The target was an HTH LytTR-type domain-containing protein from Lachnospiraceae.

Target sequence: MGQVTLTFVEGEAALEPDEILYIETCRHKNIFHTKERTYSIYRKMDEIEALMEGMEFLRCHQSFLVNMRYIRKISSYVMTLTTGQELSVPKARYREVKRRYAEYLERDKR

Starting antibody Fv, numbered sequentially along each chain: VH: QVQLVQSGAEVKKPGASVKVSCKASGYTFTSYSMHWVRQAPGQGLEWMGYISTSSGSTKYNEKFRGKATMTSDTSASTAYMELSSLRSDDTAVYYCARIRRGRLGFAYWGQGTTVTVSS VL: DIVMTQSPSTLSASVGDRVTITCKASQDIYFEFAWYQQKPGKAPKLLISDVDDLESGVPSRFSGSGSGTEFTLTISSLQPDDFATYFCQQSGGFSYTFGQGTKLEIK

Computed backbone of the complex, before any changes:
Amino acid sequence: MGQVTLTFVEGEAALEPDEILYIETCRHKNIFHTKERTYSIYRKMDEIEALMEGMEFLRCHQSFLVNMRYIRKISSYVMTLTTGQELSVPKARYREVKRRYAEYLERDKR
Amino acid sequence: QVQLVQSGAEVKKPGASVKVSCKASGYTFTSYSMHWVRQAPGQGLEWMGYISTSSGSTKYNEKFRGKATMTSDTSASTAYMELSSLRSDDTAVYYCARIRRGRLGFAYWGQGTTVTVSS
Amino acid sequence: DIVMTQSPSTLSASVGDRVTITCKASQDIYFEFAWYQQKPGKAPKLLISDVDDLESGVPSRFSGSGSGTEFTLTISSLQPDDFATYFCQQSGGFSYTFGQGTKLEIK
Repeated sequence: MGQVTLTFVEGEAALEPDEILYIETCRHKNIFHTKERTYSIYRKMDEIEALMEGMEFLRCHQSFLVNMRYIRKISSYVMTLTTGQELSVPKARYREVKRRYAEYLERDKR
Repeated sequence: QVQLVQSGAEVKKPGASVKVSCKASGYTFTSYSMHWVRQAPGQGLEWMGYISTSSGSTKYNEKFRGKATMTSDTSASTAYMELSSLRSDDTAVYYCARIRRGRLGFAYWGQGTTVTVSS
Repeated sequence: DIVMTQSPSTLSASVGDRVTITCKASQDIYFEFAWYQQKPGKAPKLLISDVDDLESGVPSRFSGSGSGTEFTLTISSLQPDDFATYFCQQSGGFSYTFGQGTKLEIK
């Protein structure tokens, strides 16, 4: 699990996965929300999801790819982040999203 | 299972340097950043910074920029913190710490390394 | 930088008392907040993460509450093992900040 180095609208940047909160689709670009600032890129979400494989991100919506580290809870078709943000989880994805998050939590809980 | 074992106590003279180690076991070392926390005698806790064990990137609390240098050796599953130009007010216990999965609090702590700076 | 201010700095109490410790953040930190207990000569012990999520093995007499800028730790019936120093922590900013601590002493 190394840095993510991509060419953003703002320029080339190497991002630590731990500092990326979530990625959201906005019109024709995707916005990386980090602890410090945002970065925008013209890549498709499916392509970004593939690049983030193995970095413990969860696709909860066609428009959201979320770092599971920052999930507080998932309940009633809503994902609540540690920042207090609430992201919609479509009914069709809900069971799988909850399963993925439960598996993530169990790897280190003792 | 998860264990963080730190190097032993150090006594140093002003102007010297010291390198504290933190050997990790029971988990994949490169999956978690290693944080360092300081506690001066009779005082509270101060976060010093972290190192990404996968990339080697660091983030320092501004108070310790230039004083502390954090490194890691992935083949030894060990993080290091070097303190330079030691002064008497660097006397403290230094801890390494790690978050647990799915939560942001420091669930795992080393036993602490006492660094004493005296002439 | 986010400043975490605990109150009181020292608290005297008896076994069986209900004890409340407060921590205020200088800005909204949402749920990115933890409580620690520390005894002399020991590393801090995480009690509560994410404001109110009790760590495994921590007795149920401990509870946390709050959000945003104001957070509380409550011990519902104080036991001898609970006399220690307690620290709050913020982890949602660009640096991780601890409160100055609250020493809980025998009355």

All structures and binding effects described here were computed rather than measured, and may be mistaken.

## Heavy Arg98 and light Glu32

Glutamine in place of both heavy Arg98 and light Glu32 was computed to be strongly negative for binding against the starting design, the first incumbent. The arginine had formed a salt bridge with target Asp108, while the glutamate had paired with target Lys35 and hydrogen-bonded to target Thr82. The mutant could not be placed reliably on the target. Glutamine retains polarity without charge, so lost ion pairing was a plausible cause, though neither mutation could be singled out.

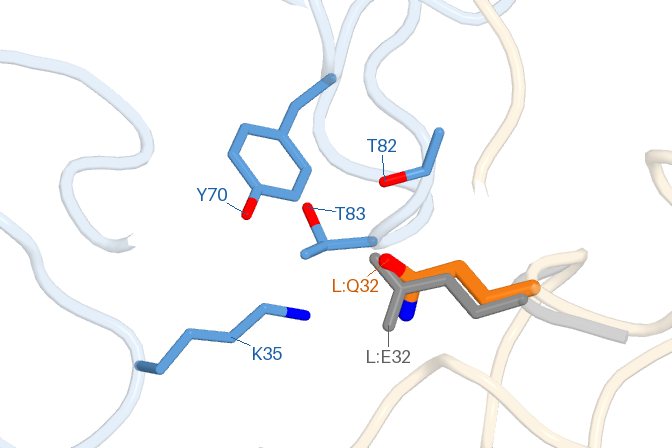
Glutamine (orange) in place of light Glu32 (gray), laid onto the incumbent's pose, with target Lys35, Tyr70, Thr82 and Thr83 in blue. The close-ups each come from a single predicted structure, whose polar contacts are dashed; the text counts only contacts that most of the models share.

## Heavy Arg101

With glutamate in place of heavy Arg101, the antibody was predicted to bind far more weakly. This CDR-H3 arginine had formed a salt bridge with target Glu56 and lain against target Tyr104, Arg107 and Asp108. No dependable pose emerged for the mutant. Any relief of repulsion from Arg107 was probably outweighed by losing the arginine's contacts and bringing an acid near Glu56 and Asp108.

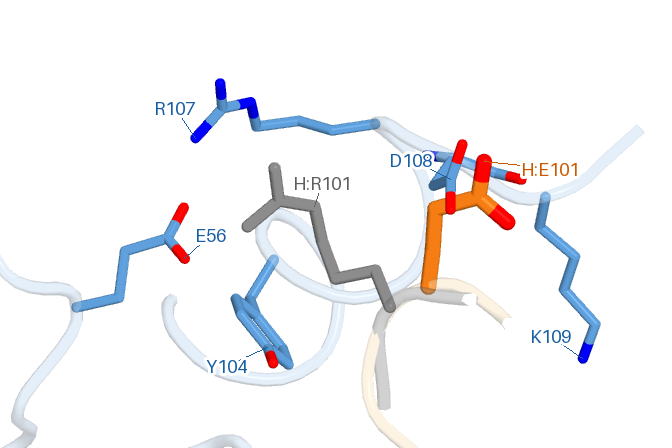
Glutamate in place of heavy Arg101, laid onto the incumbent's pose, with target Glu56, Tyr104, Arg107 and Asp108.

## Heavy Arg103 and light Gly92

The expected effect on affinity of tyrosine in place of heavy Arg103 and glutamine in place of light Gly92 was severely detrimental. The arginine had only brushed target Ile71, Arg72, Tyr101 and Leu105, and the glycine had grazed target Lys35. Such marginal contacts did not explain why the mutant lacked a convincing binding mode.

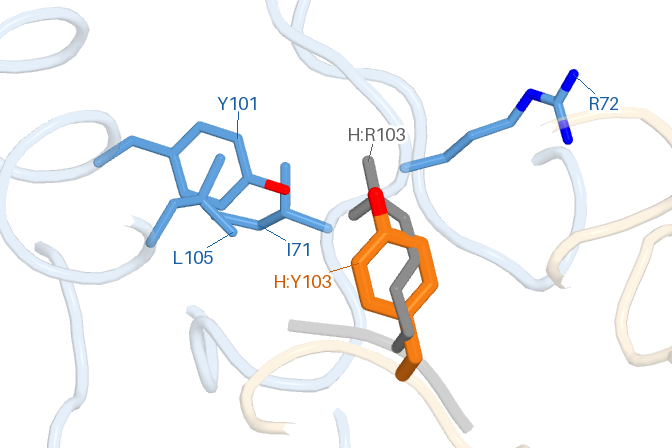
Tyrosine in place of heavy Arg103, laid onto the incumbent's pose, with target Ile71, Arg72, Tyr101 and Leu105.

## Heavy Ser33 and light Glu32

Tyrosine in place of heavy Ser33, with glutamine in place of light Glu32, seemed to hurt predicted binding badly. The CDR-H1 serine had hydrogen-bonded to Asp18 in a target helix, and the glutamate had engaged target Lys35 and Thr82. The mutant's placement was uncertain. A tyrosine hydroxyl may lie too far from the backbone to stand in for serine's, but the light-chain mutation, shared with the first mutant, could equally have been responsible.

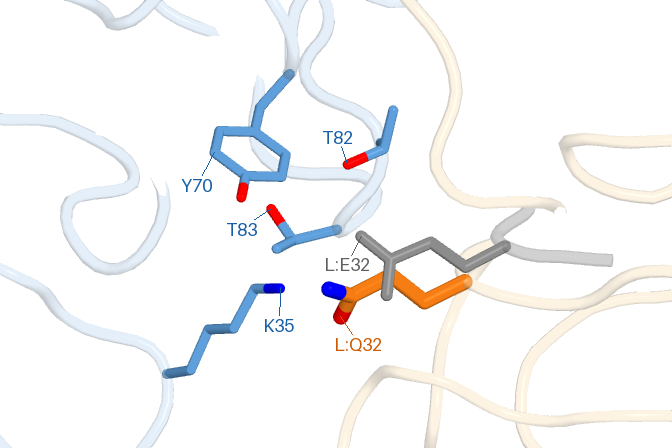
Glutamine in place of light Glu32, with target Lys35, Tyr70, Thr82 and Thr83.

## Heavy Ser52 and light Phe94

Introducing asparagine in place of heavy Ser52 and valine in place of light Phe94 increased the predicted affinity. In CDR-H2, asparagine kept the serine's hydrogen bond to target Glu16 and also reached the backbone of target Met1, as a longer side chain bearing both donor and acceptor can. In CDR-L3, valine still rested on target Glu36 but lacked the ring's contact with target Lys35.

Elsewhere, heavy Ser57 took over packing against target Gln3 from heavy Ser55, which also lost its bond to Glu16, and light Glu32 lost its salt bridge to Lys35. The new backbone bond may have offset these losses, although the mutations were not tested apart. Both were carried forward in the new incumbent.

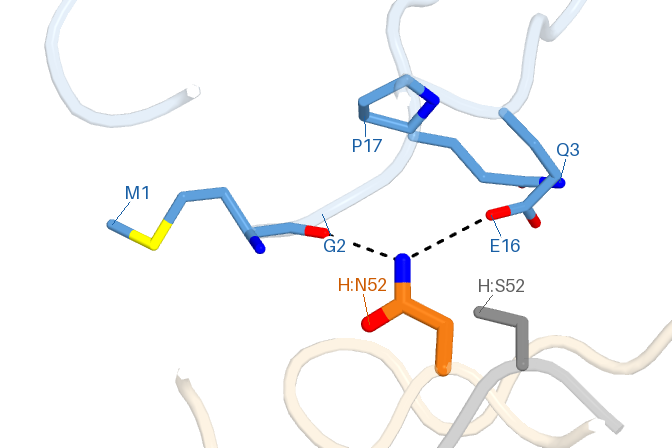
Asparagine in place of heavy Ser52, with target Met1, Gly2, Gln3, Glu16 and Pro17.

## Heavy Tyr108 and light Asp50

Checked in silico, arginine in place of heavy Tyr108 with glutamate in place of light Asp50 looked like an even exchange. Arginine, like tyrosine, only skimmed target Asp108. The glutamate lay loosely near target Arg72 and Thr82, without the backbone hydrogen bond that the aspartate had made to Arg72. Either both mutations mattered little or their effects cancelled, and the incumbent stayed.

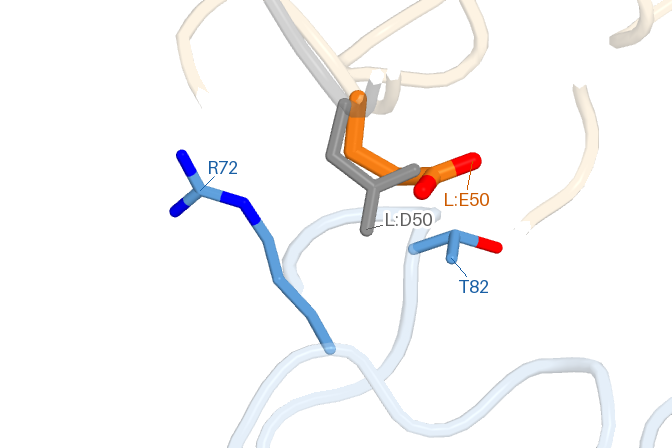
Glutamate in place of light Asp50, with target Arg72 and Thr82.

## Heavy Arg101 and light Glu32

Valine in place of heavy Arg101 and alanine in place of light Glu32 were together computed to be strongly negative for binding relative to the incumbent. No trustworthy complex was obtained. Valine could not have reproduced the arginine's salt bridge to target Glu56, nor alanine the glutamate's hydrogen bond to target Thr82. Short apolar side chains presumably removed support from both chains at once, in unknown proportion.

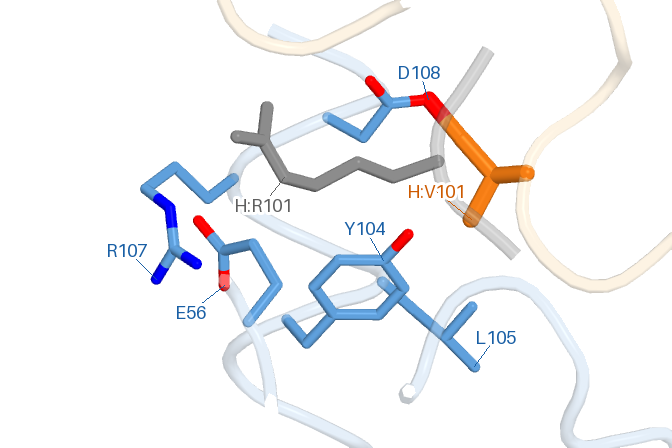
Valine in place of heavy Arg101, with target Glu56, Tyr104, Arg107 and Asp108.

## Tyrosine at light 31

With tyrosine in place of light Phe31, the antibody was predicted to bind more weakly. The CDR-L1 phenylalanine had nestled against target Arg72, Thr82 and Gly84, with a main-chain hydrogen bond to the Thr82 backbone. Tyrosine preserved all of this except the packing against Thr82. The added hydroxyl may have shifted the ring or cost desolvation without finding a partner.

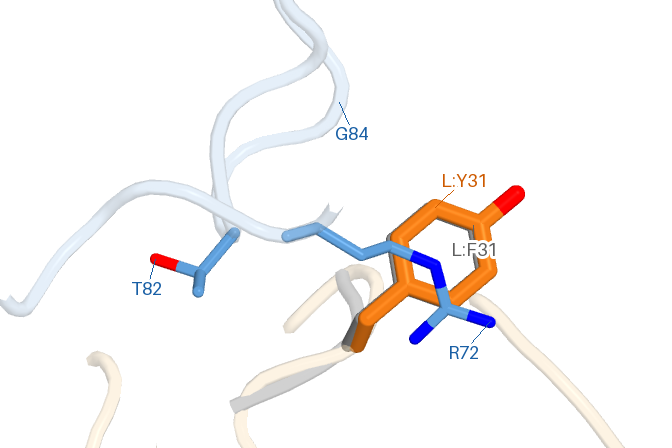
Tyrosine in place of light Phe31, with target Arg72, Thr82 and Gly84.

## Heavy Thr30 and Gly102

The modelled effect on affinity of valine in place of heavy Thr30 and isoleucine in place of heavy Gly102 was highly detrimental. Valine gained a backbone hydrogen bond with target Met1, which threonine had scarcely reached. Isoleucine leaned on target Tyr104, Leu105 and Asp108, and the glycine's backbone bond to Tyr104 passed to heavy Arg101.

However, heavy Ser33 lost its bond to target Asp18, heavy Arg98 its salt bridge to target Asp108, and heavy Arg101 its packing against target Arg107. Bulk in CDR-H3 may have gained local contact by unsettling the wider interface, though the valine's part was unresolved.

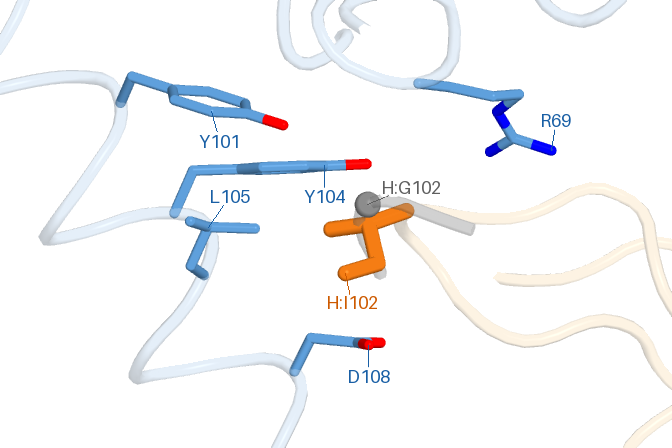
Isoleucine in place of heavy Gly102, with target Arg69, Tyr101, Tyr104, Leu105 and Asp108.

## Heavy Tyr108

Serine in place of heavy Tyr108 seemed to hurt computed binding. The tyrosine's glancing contact with target Asp108 disappeared, which hardly accounted for the result. Since arginine had been tolerated here in a double mutant, a large side chain may have helped support the base of CDR-H3.

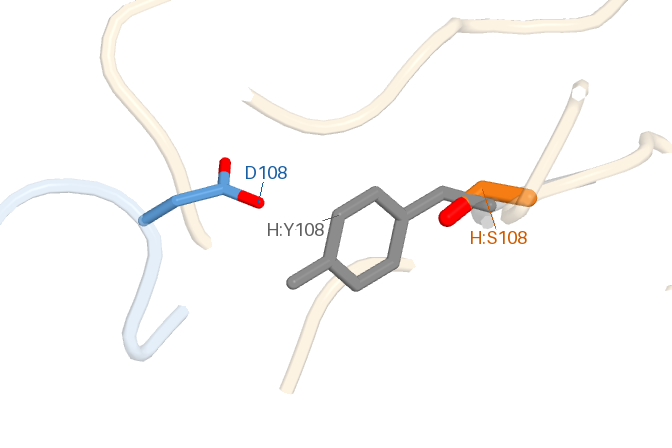
Serine in place of heavy Tyr108, with target Asp108.

## Heavy Gly26 and light Ser91

Introducing threonine in place of heavy Gly26 and leucine in place of light Ser91 sharply decreased the predicted affinity. Heavy position 26 had no persistent contact with the target before or after, and light position 91 kept its backbone hydrogen bond to target Lys35. The contacts thus offered no explanation, although either larger residue might have strained its own loop.

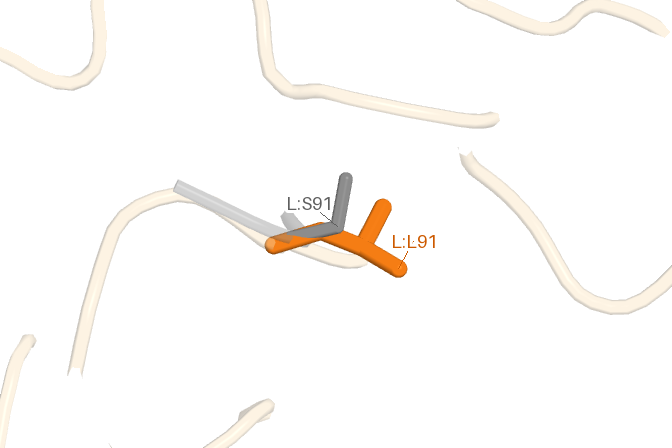
Leucine in place of light Ser91, with no target residue near enough to be drawn.

## Heavy Ile99

Checked in silico, glutamine in place of heavy Ile99 looked like an improvement. Isoleucine had made only faint contact with Arg69 in a target loop, whereas glutamine hydrogen-bonded to it. An amide can accept a hydrogen bond from a guanidinium group, as a hydrocarbon cannot, and this apparently outweighed the loss of packing between heavy Leu104 and target Thr82. The mutant became the incumbent.

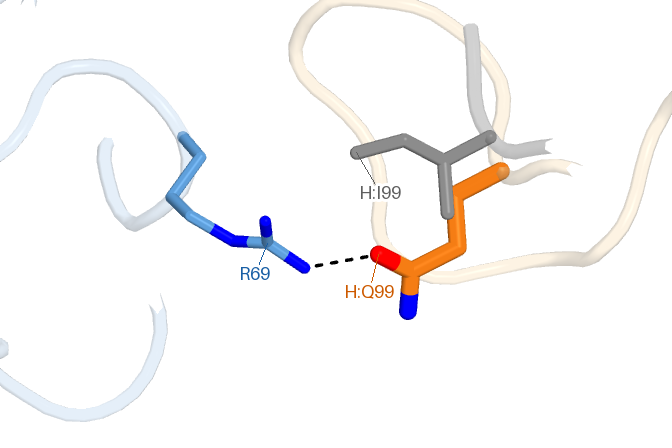
Glutamine in place of heavy Ile99, with target Arg69.

## Heavy Gln99 and Gly105

Computed against that incumbent, glutamate in place of heavy Gln99 with threonine in place of heavy Gly105 was strongly negative for binding. The hydrogen bond to target Arg69 became a salt bridge, light Gly93 gained a backbone bond to target Lys35, and heavy position 105 still made no lasting contact. Nothing in these contacts explained the decline. Desolvating the carboxylate or constraining the loop with threonine might have been costly, but the pairing left the cause open.

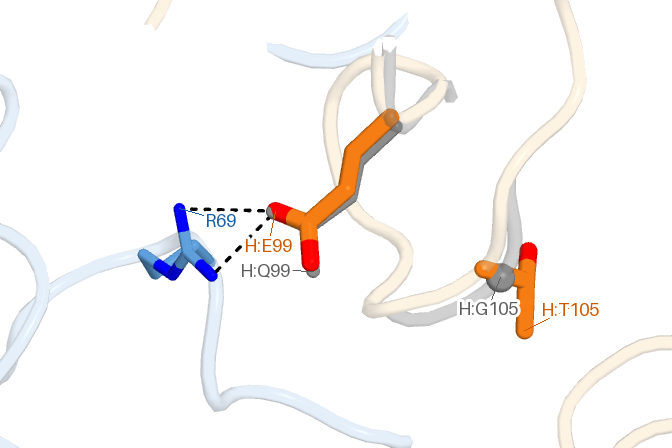
Glutamate in place of heavy Gln99 and threonine in place of heavy Gly105, with target Arg69.

## Lysine at light 31

With lysine in place of light Phe31, the antibody was expected to bind much more weakly. The position lost its hold on target Arg72, Thr82 and Gly84. Heavy Asn52 and Ser54 also lost contacts with target Met1, and heavy Gly102 its bond to target Tyr104, although heavy Lys59 gained a salt bridge to target Glu36. A flexible cation was probably a poor neighbour for Arg72. Together with the tyrosine mutant, this suggested a patch suited to an apolar ring.

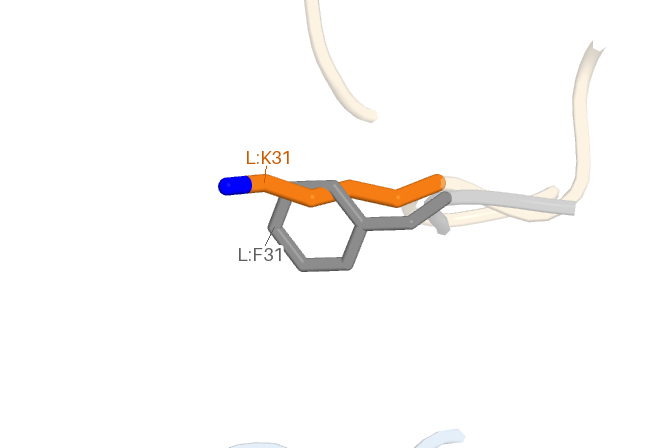
Lysine in place of light Phe31, with the incumbent laid onto the mutant's pose and no target residue near enough to be drawn.

## Heavy Gly102

The predicted effect on affinity of glutamate in place of heavy Gly102 was severely detrimental. The new side chain lay against target Tyr104 and Leu105, and the backbone bond to Tyr104 again passed to heavy Arg101. Heavy Asn52 gained packing against target Glu16 and heavy Lys59 paired with target Glu36, but heavy Ser33 once more lost its bond to target Asp18. That both isoleucine and glutamate accompanied this loss pointed to size, more than charge, as the likely difficulty.

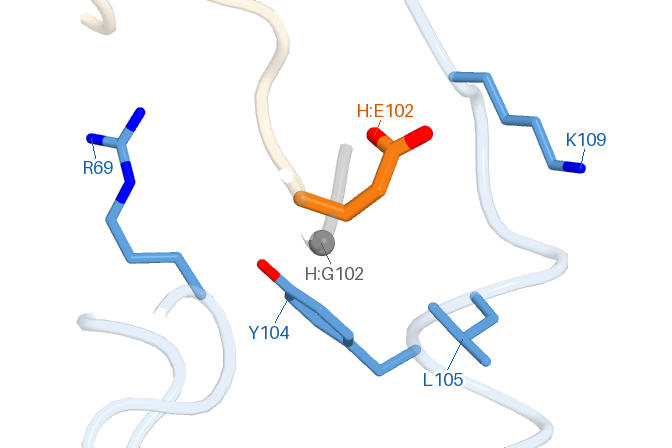
Glutamate in place of heavy Gly102, with target Arg69, Tyr104, Leu105 and Lys109.

## Light Tyr30 and Gly92

Glycine in place of light Tyr30, with alanine in place of light Gly92, seemed to help predicted binding. The tyrosine had rested on target Thr83, whereas glycine merely skirted target Thr82 and Thr83. Alanine stayed at the fringe of target Lys35. Heavy Ser55 gained packing against target Gly2, while heavy Arg103 lost a hydrogen bond to target Tyr101. These contacts did not readily explain the gain, which may have reflected loop conformation. Both mutations passed into the incumbent.

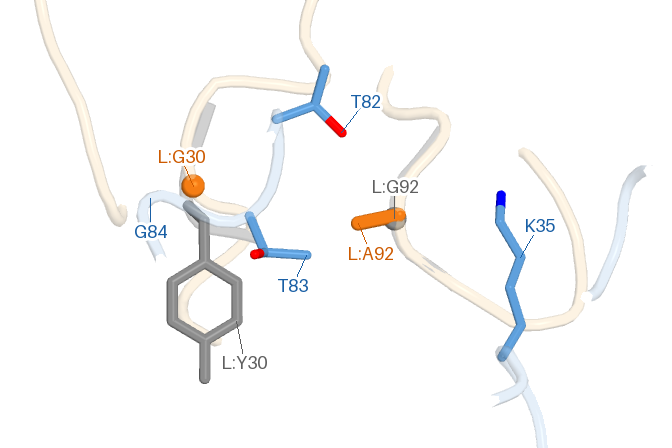
Glycine in place of light Tyr30 and alanine in place of light Gly92, with target Lys35, Thr82, Thr83 and Gly84.

## Heavy Asn52

Introducing isoleucine in place of heavy Asn52 greatly decreased the modelled affinity. The hydrogen bonds to target Glu16 and the target Met1 backbone gave way to simple packing against Glu16. Heavy Ser57 also lost its packing against target Gln3, and a backbone bond gained between heavy Arg101 and target Asp108 did not compensate. Isoleucine is close to asparagine in size, so the site probably required the hydrogen bonding that serine and asparagine had both offered.

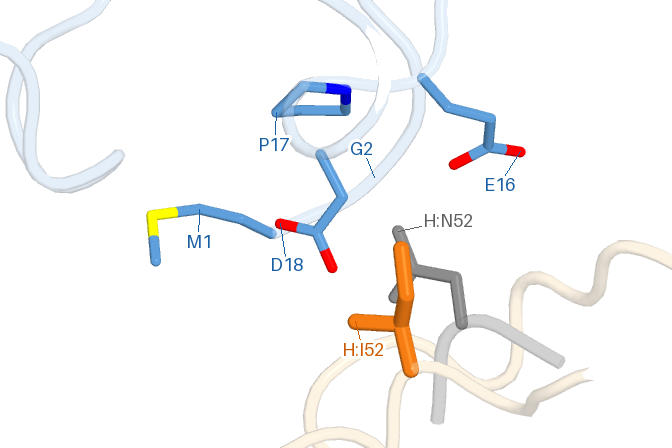
Isoleucine in place of heavy Asn52, with target Met1, Gly2, Glu16, Pro17 and Asp18.

## What the predictions favoured

The best design carried heavy Asn52 and Gln99 with light Gly30, Ala92 and Val94. It was predicted to bind far better than the starting antibody, through a confidently modelled interface.

Its sequence: VH: QVQLVQSGAEVKKPGASVKVSCKASGYTFTSYSMHWVRQAPGQGLEWMGYINTSSGSTKYNEKFRGKATMTSDTSASTAYMELSSLRSDDTAVYYCARQRRGRLGFAYWGQGTTVTVSS VL: DIVMTQSPSTLSASVGDRVTITCKASQDIGFEFAWYQQKPGKAPKLLISDVDDLESGVPSRFSGSGSGTEFTLTISSLQPDDFATYFCQQSAGVSYTFGQGTKLEIK

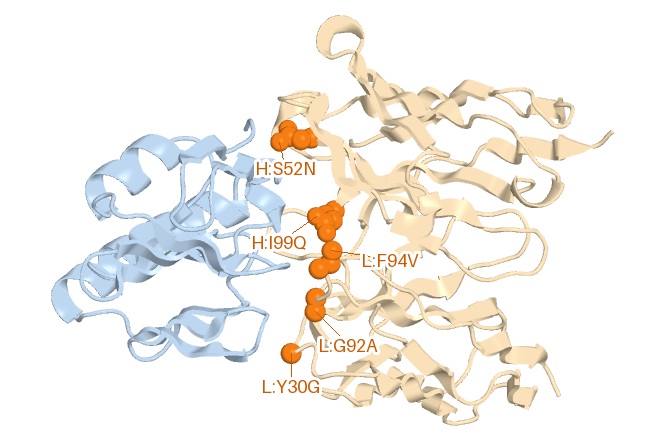
The final complex, with the target in pale blue, the antibody in pale orange and the side chains that differ from the start as orange spheres.

In the heavy chain, the predictions favoured hydrogen-bonding side chains facing the target's acidic N-terminal region: Asn52 and Ser57 for target Glu16, Ser33 for target Asp18, and Tyr50 and Lys59 for target Glu19. In CDR-H3 they favoured a neutral amide at 99 for target Arg69, glycine at 102 beside target Tyr104, and arginine at 101, which in the final complex bridged target Glu56 and Asp108.

In the light chain they favoured phenylalanine at 31 against target Arg72, Thr82 and Gly84, with light Glu32 bonded to Thr82 and light Asp52 paired with Arg72. Small residues sufficed at light 30, 92 and 94, although each arrived in a double mutant.

The predictions argued against a hydrophobic residue at heavy 52, charge reversal at heavy 101, bulk at heavy 102, a small residue at heavy 108, and added polarity or charge at light 31. Less directly, since the evidence came only from double mutants, they also argued against neutralizing heavy Arg98 or light Glu32.